The target is a cell surface protein from Eubacteriales.

Target sequence: MKRRKTALLLSTLAICSTMMVTANAESQSTELEYTIKNDPTYTVEIPAKIKIAKDGSDMTIKASNVNYLDDKKVSVSIAGTSYFRNQMVLTNSETRAVMRYQIVKEDGTVIETNGQQNQVNGVEVASFTKDGEVTDKVLPVELPSSTTGDYSGTITFDIGLVDAK

Starting minibinder: EVEFEIDPESAANLKGKDNEIIEELGPDGKVIMIIRFNKNGRIKKITVLNENGKPITVIKFKDEDDEDEE

Computed backbone of the complex, before any changes:
């Protein structure tokens, strides 16, 4: 196990942690209790890679150790993709052929792109107010009929606390 | 065959060495984030720490080929 320290990277992870203390500064026991009460916690587990089947593959996002969220929720939303205009597109690196994919949420909502810039940025794929699992489907929109081979790409998620309403 | 990978926004292009651990320091020199890489140099786990050094946010990336010991 190798260890090194760096003074960078946190600014690129959209983790929101809000701790505000406006109470009387001389009341130490009150501030301690308030601080402990406002430390929201969560653990999110998400697959590192998904092999997409024709009929769709499961993308299971799990939340555990969810505590003290108050009026917020854990939100997992799309931050972007590896394709131009953040399109949900996989590519064959040898032929440059493309394959569009979609994410279908548990409630049936279809998340897909049609060429518009940043069309899915900020779109939520899962949220949690307590421990649980969300399983979405990832599948091709339309398979290329004239080109075979391996298709790949990357999708990036923003994970953090947002208002639950 | 069709595959896609999932990356965290803050570390989309970040690669580490085999089983490397990176600690990010805050303005006061305390560790505020710990990033652990798997044997392939991809992120396995991100831990965010509060001011008392306690984990408050953990993000785990589950790899089917790398279901290793904890």
């Amino acid at each position: 196990m190798k260890r090194r320290k760096t003074a960078l990277l946190l600014s690129t992870l959209a983790i929101c942690s809000t701790m505000m203390v406006t109470a009387n500064a001389e009341s130490q026991s009150t501030e301690l209790e308030y601080t402990i009460k406002n430390d929201p916690t969560y653990t999110v587990e998400i697959p590192a890679k998904i092999k997409i089947a024709k009929d769709g593959s499961d993308m299971t996002i799990k939340a555990s150790n969810v505590n003290y969220l108050d009026d917020k929720k854990v939100s997992v939303s799309i931050a972007g993709t590896s394709y131009f205009r953040n399109q949900m597109v996989l590519t064959n690196s040898e032929t440059r052929a493309v394959m569009r994919y979609q994410i279908v949420k548990e409630d049936g909502t279809v998340i897909e792109t049609n060429g518009q810039q940043n069309q899915v940025n900020g779109v939520e794929v899962a949220s949690f107010t307590k421990d649980g699992e969300v399983t979405d489907k990832v599948l091709p929109v339309e398979l290329p009929s004239s080109t075979t081979g391996d298709y790949s790409g990357t999708i990036t998620f923003d994970i953090g606390l947002v208002d639950a309403k | 065959e069709v595959e896609f990978e999932i990356d965290p926004e803050s570390a989309a292009n970040l690669k580490g060495k085999d089983n490397e651990i990176i600690e990010e320091l805050g303005p006061d020199g305390k560790v505020i984030m710990i990033i652990r890489f798997n044997k392939n140099g991809r992120i396995k786990k991100i831990t965010v720490l509060n001011e008392n050094g306690k984990p408050i946010t953990v993000i785990k990336f589950k790899d089917e080929d790398d279901e290793d010991e904890e």

All structures and binding outcomes here are computed predictions, and none has been measured.

## Candidate 1: E1D+E20F

The binder carrying E1D+E20F is predicted to underperform the starting design, which remains the template, our best design so far. Binder E1 forms a salt bridge with target K51 and a backbone hydrogen bond with Y151, whereas the shorter aspartate holds no lasting contact. Binder loop residue 20 only grazes target K2 as glutamate and finds no partner as phenylalanine. The pose changes too, so neither mutation can be blamed alone.

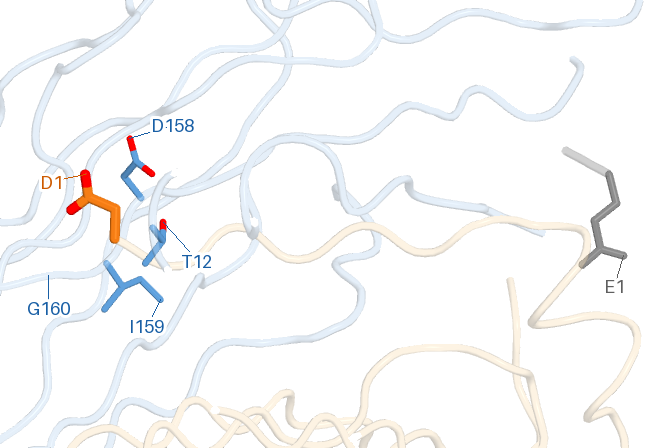
E1D near target T12, D158 and I159, with the old binder laid onto the new pose (old side chain gray, new orange, target residues blue). The close-ups each come from a single predicted structure, whose polar contacts are dashed; only those that persist from model to model count as bonds in the text.

## Candidate 2: E5L+K17W+E23D

Next to the template, the E5L+K17W+E23D variant is expected to bind worse. E5, in the binder's first strand, makes a salt bridge to target K49 and backbone bonds to G153 and I155. Leucine keeps none of these and merely brushes target T156 and F157 in a shifted pose. Binder W17 hardly reaches the target, and D23 loses a faint contact with target R4. Disrupted strand pairing is a plausible cause.

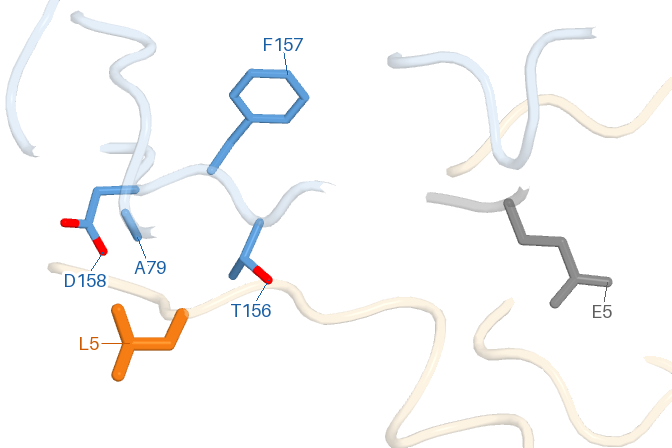
E5L near target T156 and F157, with the old binder laid onto the new pose.

## Candidate 3: I59M

I59M raises a flag for a large predicted loss of affinity. This residue in the binder's fifth strand rests against target I159 before and after, but other contacts disappear, including the backbone bond from binder E9 to target F157. Perhaps β-branched isoleucine steadies the strand better than flexible methionine; the local contact does not explain so large a drop.

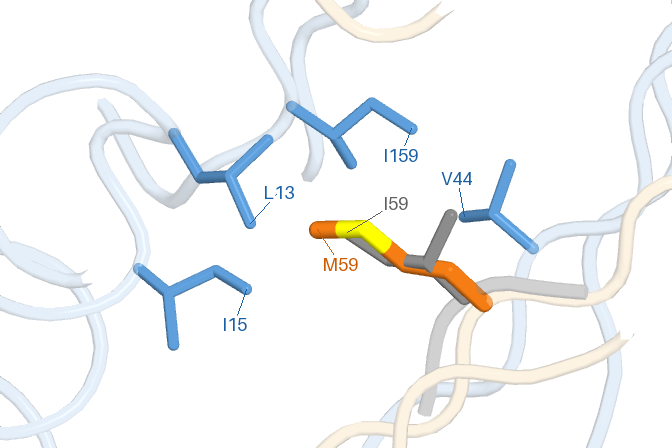
I59M among target L13, I15, V44 and I159.

## Candidate 4: P8A

Against the target, the P8A form is predicted to perform better, and it becomes the template. Proline, in the binder's first strand, only skims target T156 and F157. Alanine packs against target A48 and F157 and makes a backbone bond with A48.

The pairing also slides: binder F4 now bonds to target I52 instead of I50, and binder I6 to target I50 instead of A48. Proline lacks an amide hydrogen and fits poorly within a β-strand, so removing it probably allows more regular pairing.

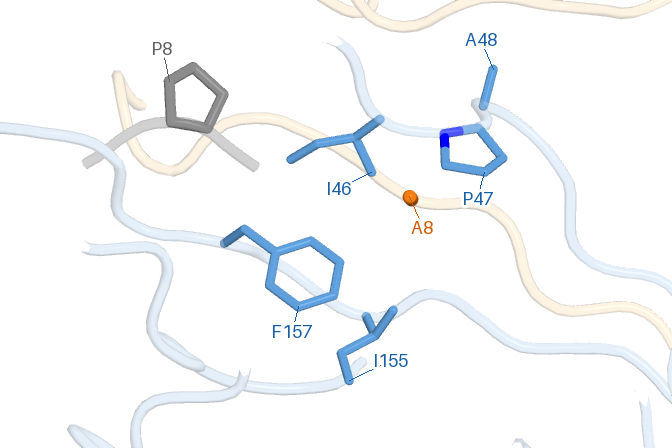
P8A near target A48, I155 and F157, with the old binder laid onto the new pose.

## Candidate 5: A8P+T57P

Consider A8P+T57P: predicted affinity falls far below the template's. Binder A8 had bonded to target A48, and binder T57 had rested on target Y42, but the variant cannot be placed reliably. Prolines in both the first and fifth strands probably obstruct backbone pairing, though their separate effects are unknown.

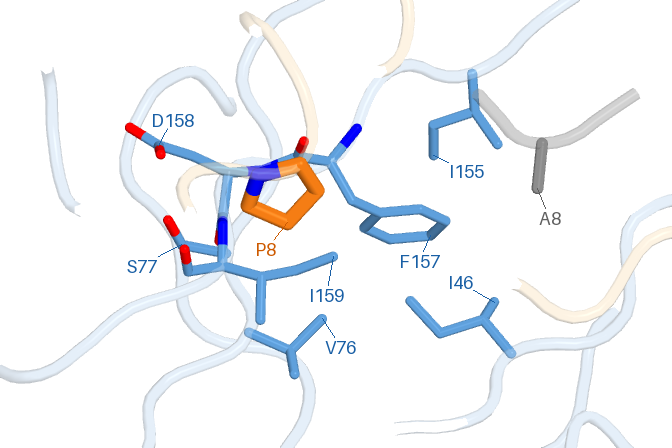
A8P near target I46, I155 and F157, with the variant laid onto the template's pose.

## Candidate 6: F4Y+I21S

It would seem that F4Y+I21S leaves modelled affinity much lower. Binder F4 occupies a largely hydrophobic pocket formed by target L90, M99, L143, P144 and Y151. With tyrosine, the pose shifts and this position has no stable contact. Binder I21, in the second strand, had little contact for serine to lose. The cost of burying a hydroxyl is a reasonable suspect, although serine could also weaken the binder's fold.

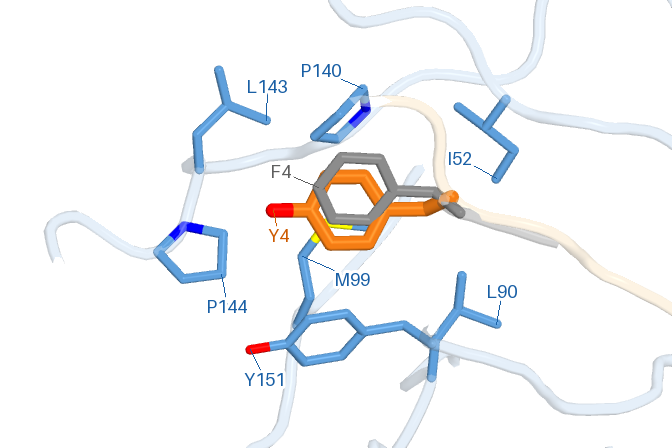
F4Y among target L90, M99, L143, P144 and Y151.

## Candidate 7: E9A

With E9A, the binder is predicted to fall short of the template. In the first strand, E9 lies against target T154 and T156, hydrogen-bonds to T156, and pairs with the backbone of I155 and F157. Of these, alanine keeps only the F157 bond, while picking up contact with target D158. A longer side chain may suit this threonine-bearing surface better.

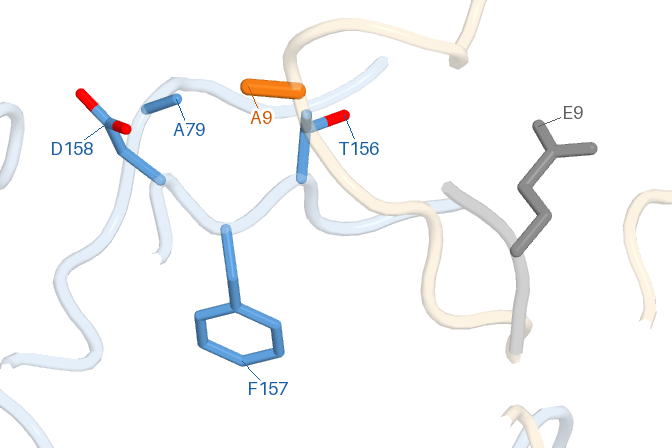
E9A near target T156, F157 and D158, with the old binder laid onto the new pose.

## Candidate 8: I6V+I56K+I59Y

Compared with the template, I6V+I56K+I59Y is computed to bind far worse, and no dependable pose emerges. In the template, binder I6 nestles among target I52, L90, Y101 and I155, binder I56 meets target D39 and T41, and binder I59 meets target I159. A smaller side chain, a new charge and a bulky ring could each disturb this packing.

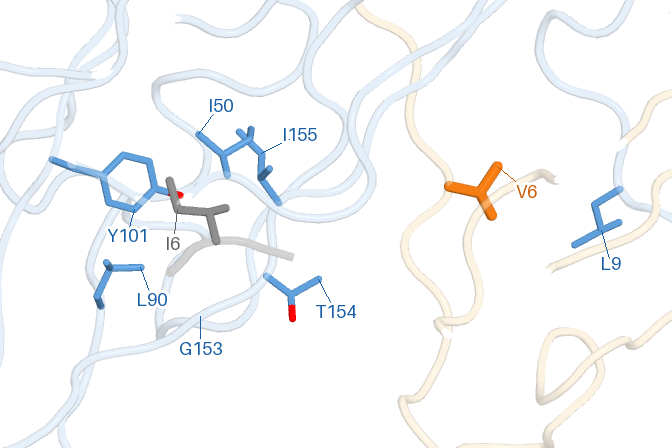
I6V near target I50, L90, Y101 and I155, with the variant laid onto the template's pose.

## Candidate 9: A12V+K62L

A12V+K62L signals a predicted gain in affinity, and both mutations enter the template. Binder loop residue 12 goes from no regular contact to a light touch on target T12. In the fifth strand, L62 does what lysine did, lying against target E45 and pairing with the backbone of I46 and A48. These nearly unchanged contacts leave the gain unexplained.

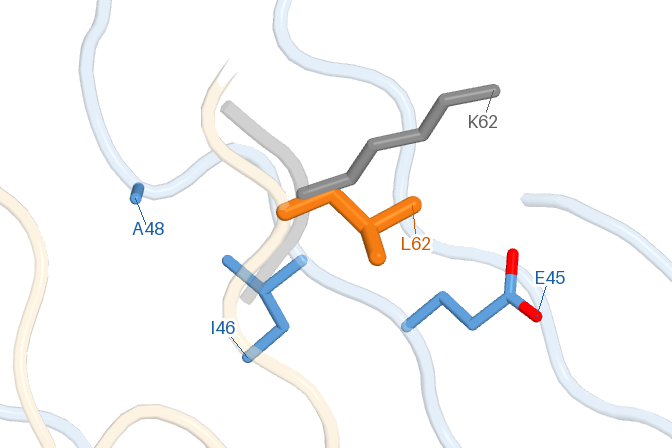
K62L beside target E45, I46 and A48.

## Candidate 10: V2P+D18P+I22L

The V2P+D18P+I22L form performs better than the template in the prediction, and all three mutations are carried forward. Binder P2 keeps valine's contacts with target T147 and Y151, binder residue 18 stays off the interface, and binder residue 22 moves from target R4 to K5. Elsewhere, binder E3, V12 and E24 gain packing against target D150, L13 and A7, respectively. Both prolines sit in loops, where stiffening may help, but no single mutation can take the credit.

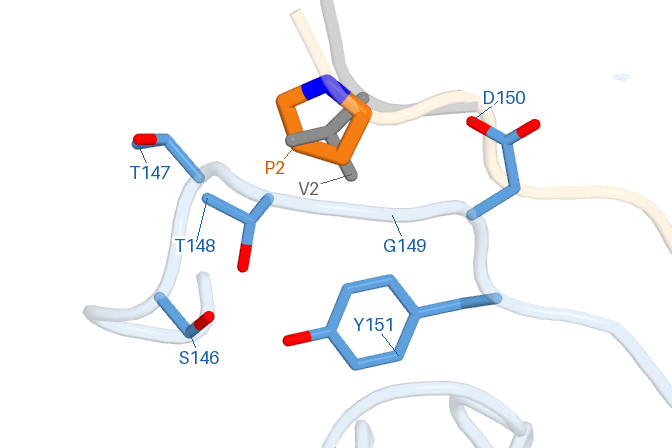
V2P beside target T147, D150 and Y151.

## Candidate 11: I6L

Take I6L: expected affinity is essentially neither raised nor lowered, so the template keeps isoleucine. Leucine preserves the backbone bond to target I50 and the packing against I52, L90, Y101 and I155, and also leans on I50 and T154. This hydrophobic site appears to accept either isomer, with no evident benefit from the added contacts.

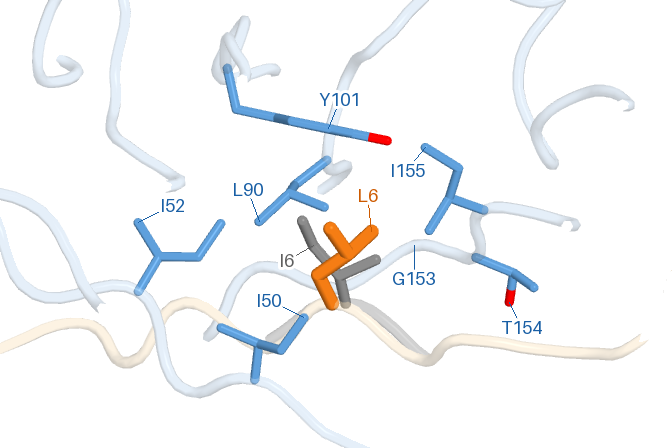
I6L among target I50, I52, L90, Y101 and I155.

## Candidate 12: E3I+I35F

E3I+I35F appears to leave predicted affinity about where it was, and the template stands. Isoleucine at binder position 3 removes a negative charge near target D150 while keeping the hydrogen bonds to D150 and Y151. Binder residue 35, in the third strand, engages the target in neither form. Position 3 may matter more for its backbone than its charge.

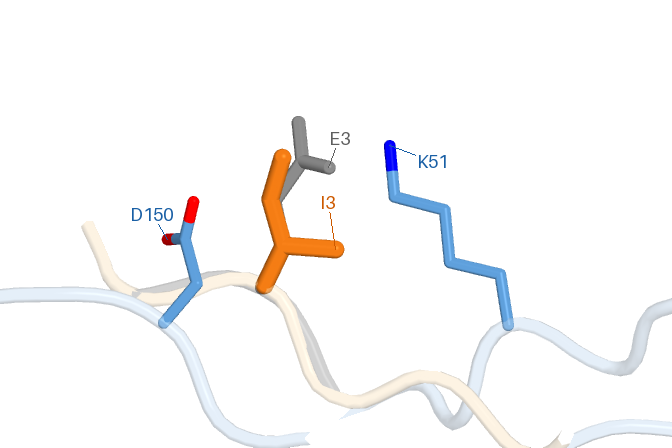
E3I beside target K51 and D150.

## Candidate 13: V12L+L22W+I59W

The binder bearing V12L+L22W+I59W is modelled as weaker than the template. Binder residue 12 loses target L13 and I15, and binder residue 22 loses target K5. Binder W59 still meets target I159 and adds a hydrogen bond to Y42, but binder N50 lets go of target D39. The larger side chains may fit poorly, though the cost cannot be pinned on one.

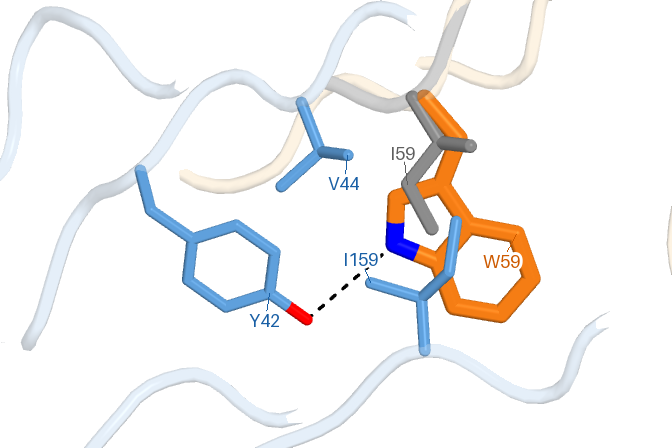
I59W beside target Y42, V44 and I159.

## Candidate 14: D7I+E24I

Next to the template, D7I+E24I is predicted to bind about equally well, and it is not kept. Binder residue 7 retains its backbone bonds to target G153 and I155, and binder residue 24 still lies against target A7 and L10. Neither interaction seems to need a carboxylate or to profit from a more hydrophobic side chain.

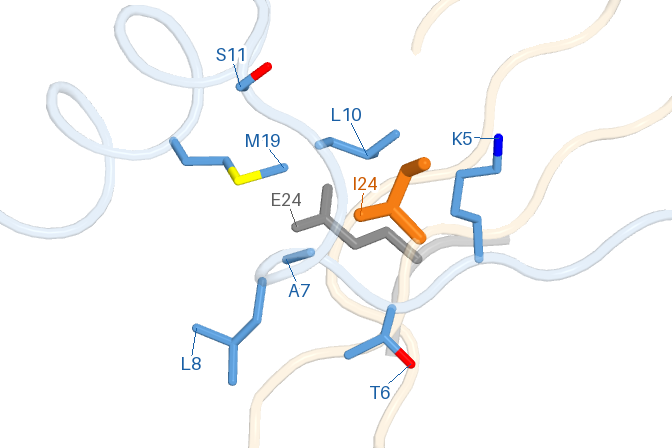
E24I near target A7, L8 and L10.

## Candidate 15: F4H

The flag on F4H is a predicted loss of affinity. Histidine keeps the backbone bond to target I52 and the contacts with M99 and Y151, even adding a hydrogen bond to the Y151 backbone. However, it gives up packing against target I52, L143 and P144. Together with the earlier tyrosine variant, this suggests that the pocket prefers a wholly nonpolar ring.

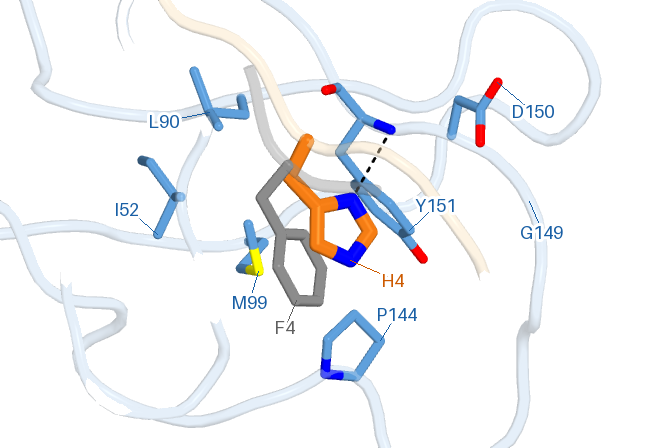
F4H among target I52, M99, P144 and Y151.

## Candidate 16: E20R+L22Y+F61H

Against the target, E20R+L22Y+F61H is expected to do worse than the template. Reversing the charge at binder position 20 removes a salt bridge to target R3, and binder Y22 loses leucine's contact with target K5. In the fifth strand, H61 still touches target A48 but no longer I46. Charge repulsion and poorer hydrophobic packing could both contribute.

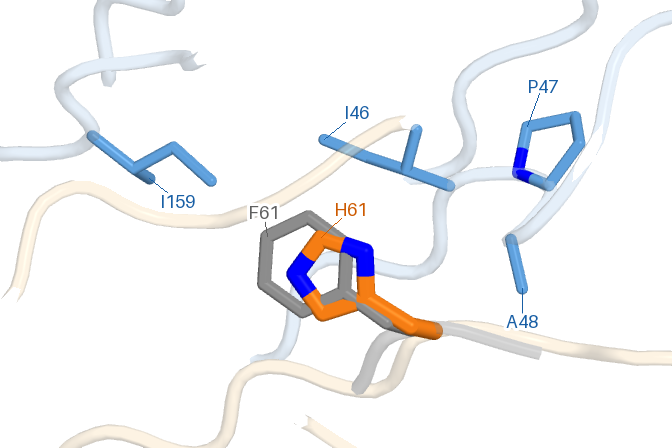
F61H near target I46, P47 and A48.

## Candidate 17: E9R+V12A

Consider E9R+V12A, whose computed affinity is roughly level with the template's; neither mutation is adopted. Like glutamate, binder R9 rests on target T154 and pairs with I155 and F157. Since alanine did worse there, length may count for more than charge. Binder A12 loses valine's contacts with target L13 and I15, so those look dispensable unless arginine compensates.

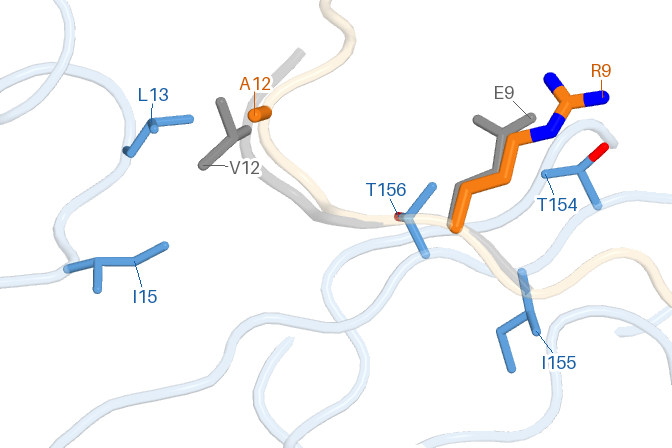
E9R and V12A with target L13, I15, T154, I155 and T156.

## Candidate 18: V58I

It would seem that V58I leaves predicted affinity much as it was, so valine stays. Either side chain lies against target T43 while the backbone pairs with target Y42 and V44. Both are β-branched and suit a strand, which may be why the extra carbon matters little.

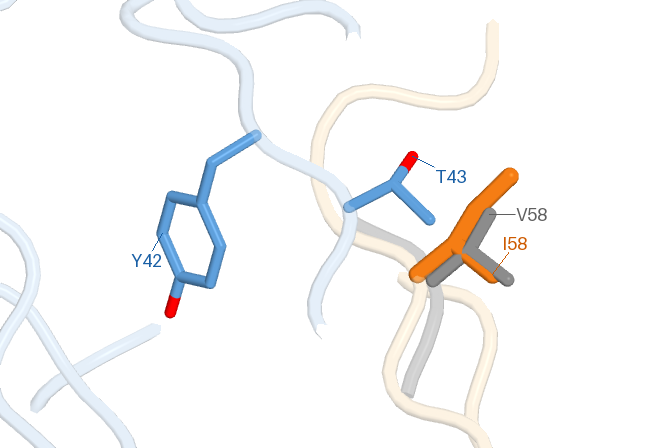
V58I beside target Y42 and T43.

## What the predictions favor

The best design is candidate 10, which carries V2P+P8A+A12V+D18P+I22L+K62L and is predicted to bind far better than the start.

Final sequence: EPEFEIDAESAVNLKGKPNEILEELGPDGKVIMIIRFNKNGRIKKITVLNENGKPITVIKFLDEDDEDEE

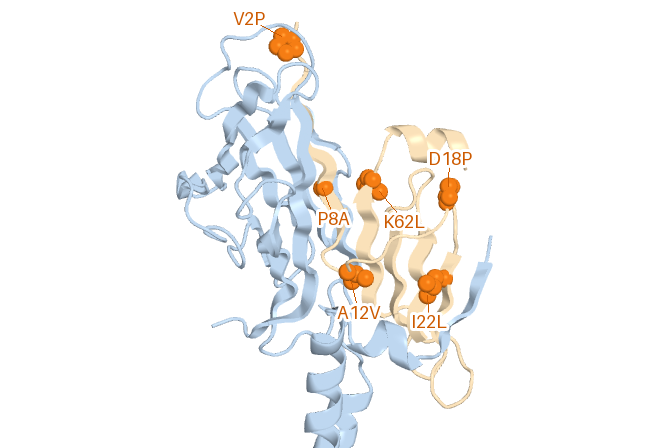
The final complex, with the target pale blue, the binder pale orange and side chains that differ from the start as orange spheres.

The predictions favor a binder that pairs with this target strand to strand. The binder's first strand bonds to target A48 through I52 on one side and Y151 through F157 on the other. Its fifth strand follows target Y42 through A48, and its second follows target R3 through A7. Alanine is preferred to proline at binder position 8, and proline is best kept out of the pairing strands, though it is accepted at loop positions 2 and 18.

Among binder side chains, the predictions favor phenylalanine at 4, isoleucine or leucine at 6, a long residue of either charge at 9, and isoleucine at 59. Evidence from combined mutations also supports keeping binder F61 against target I46, an acidic residue at 20 facing target R3, and leucine over a large aromatic at 22. Binder positions 3, 7, 24 and 58 tolerate the isoleucines tried there. The changes to avoid are polar rings at 4, trimming 9 to alanine, and methionine or, less certainly, bulky aromatics at 59.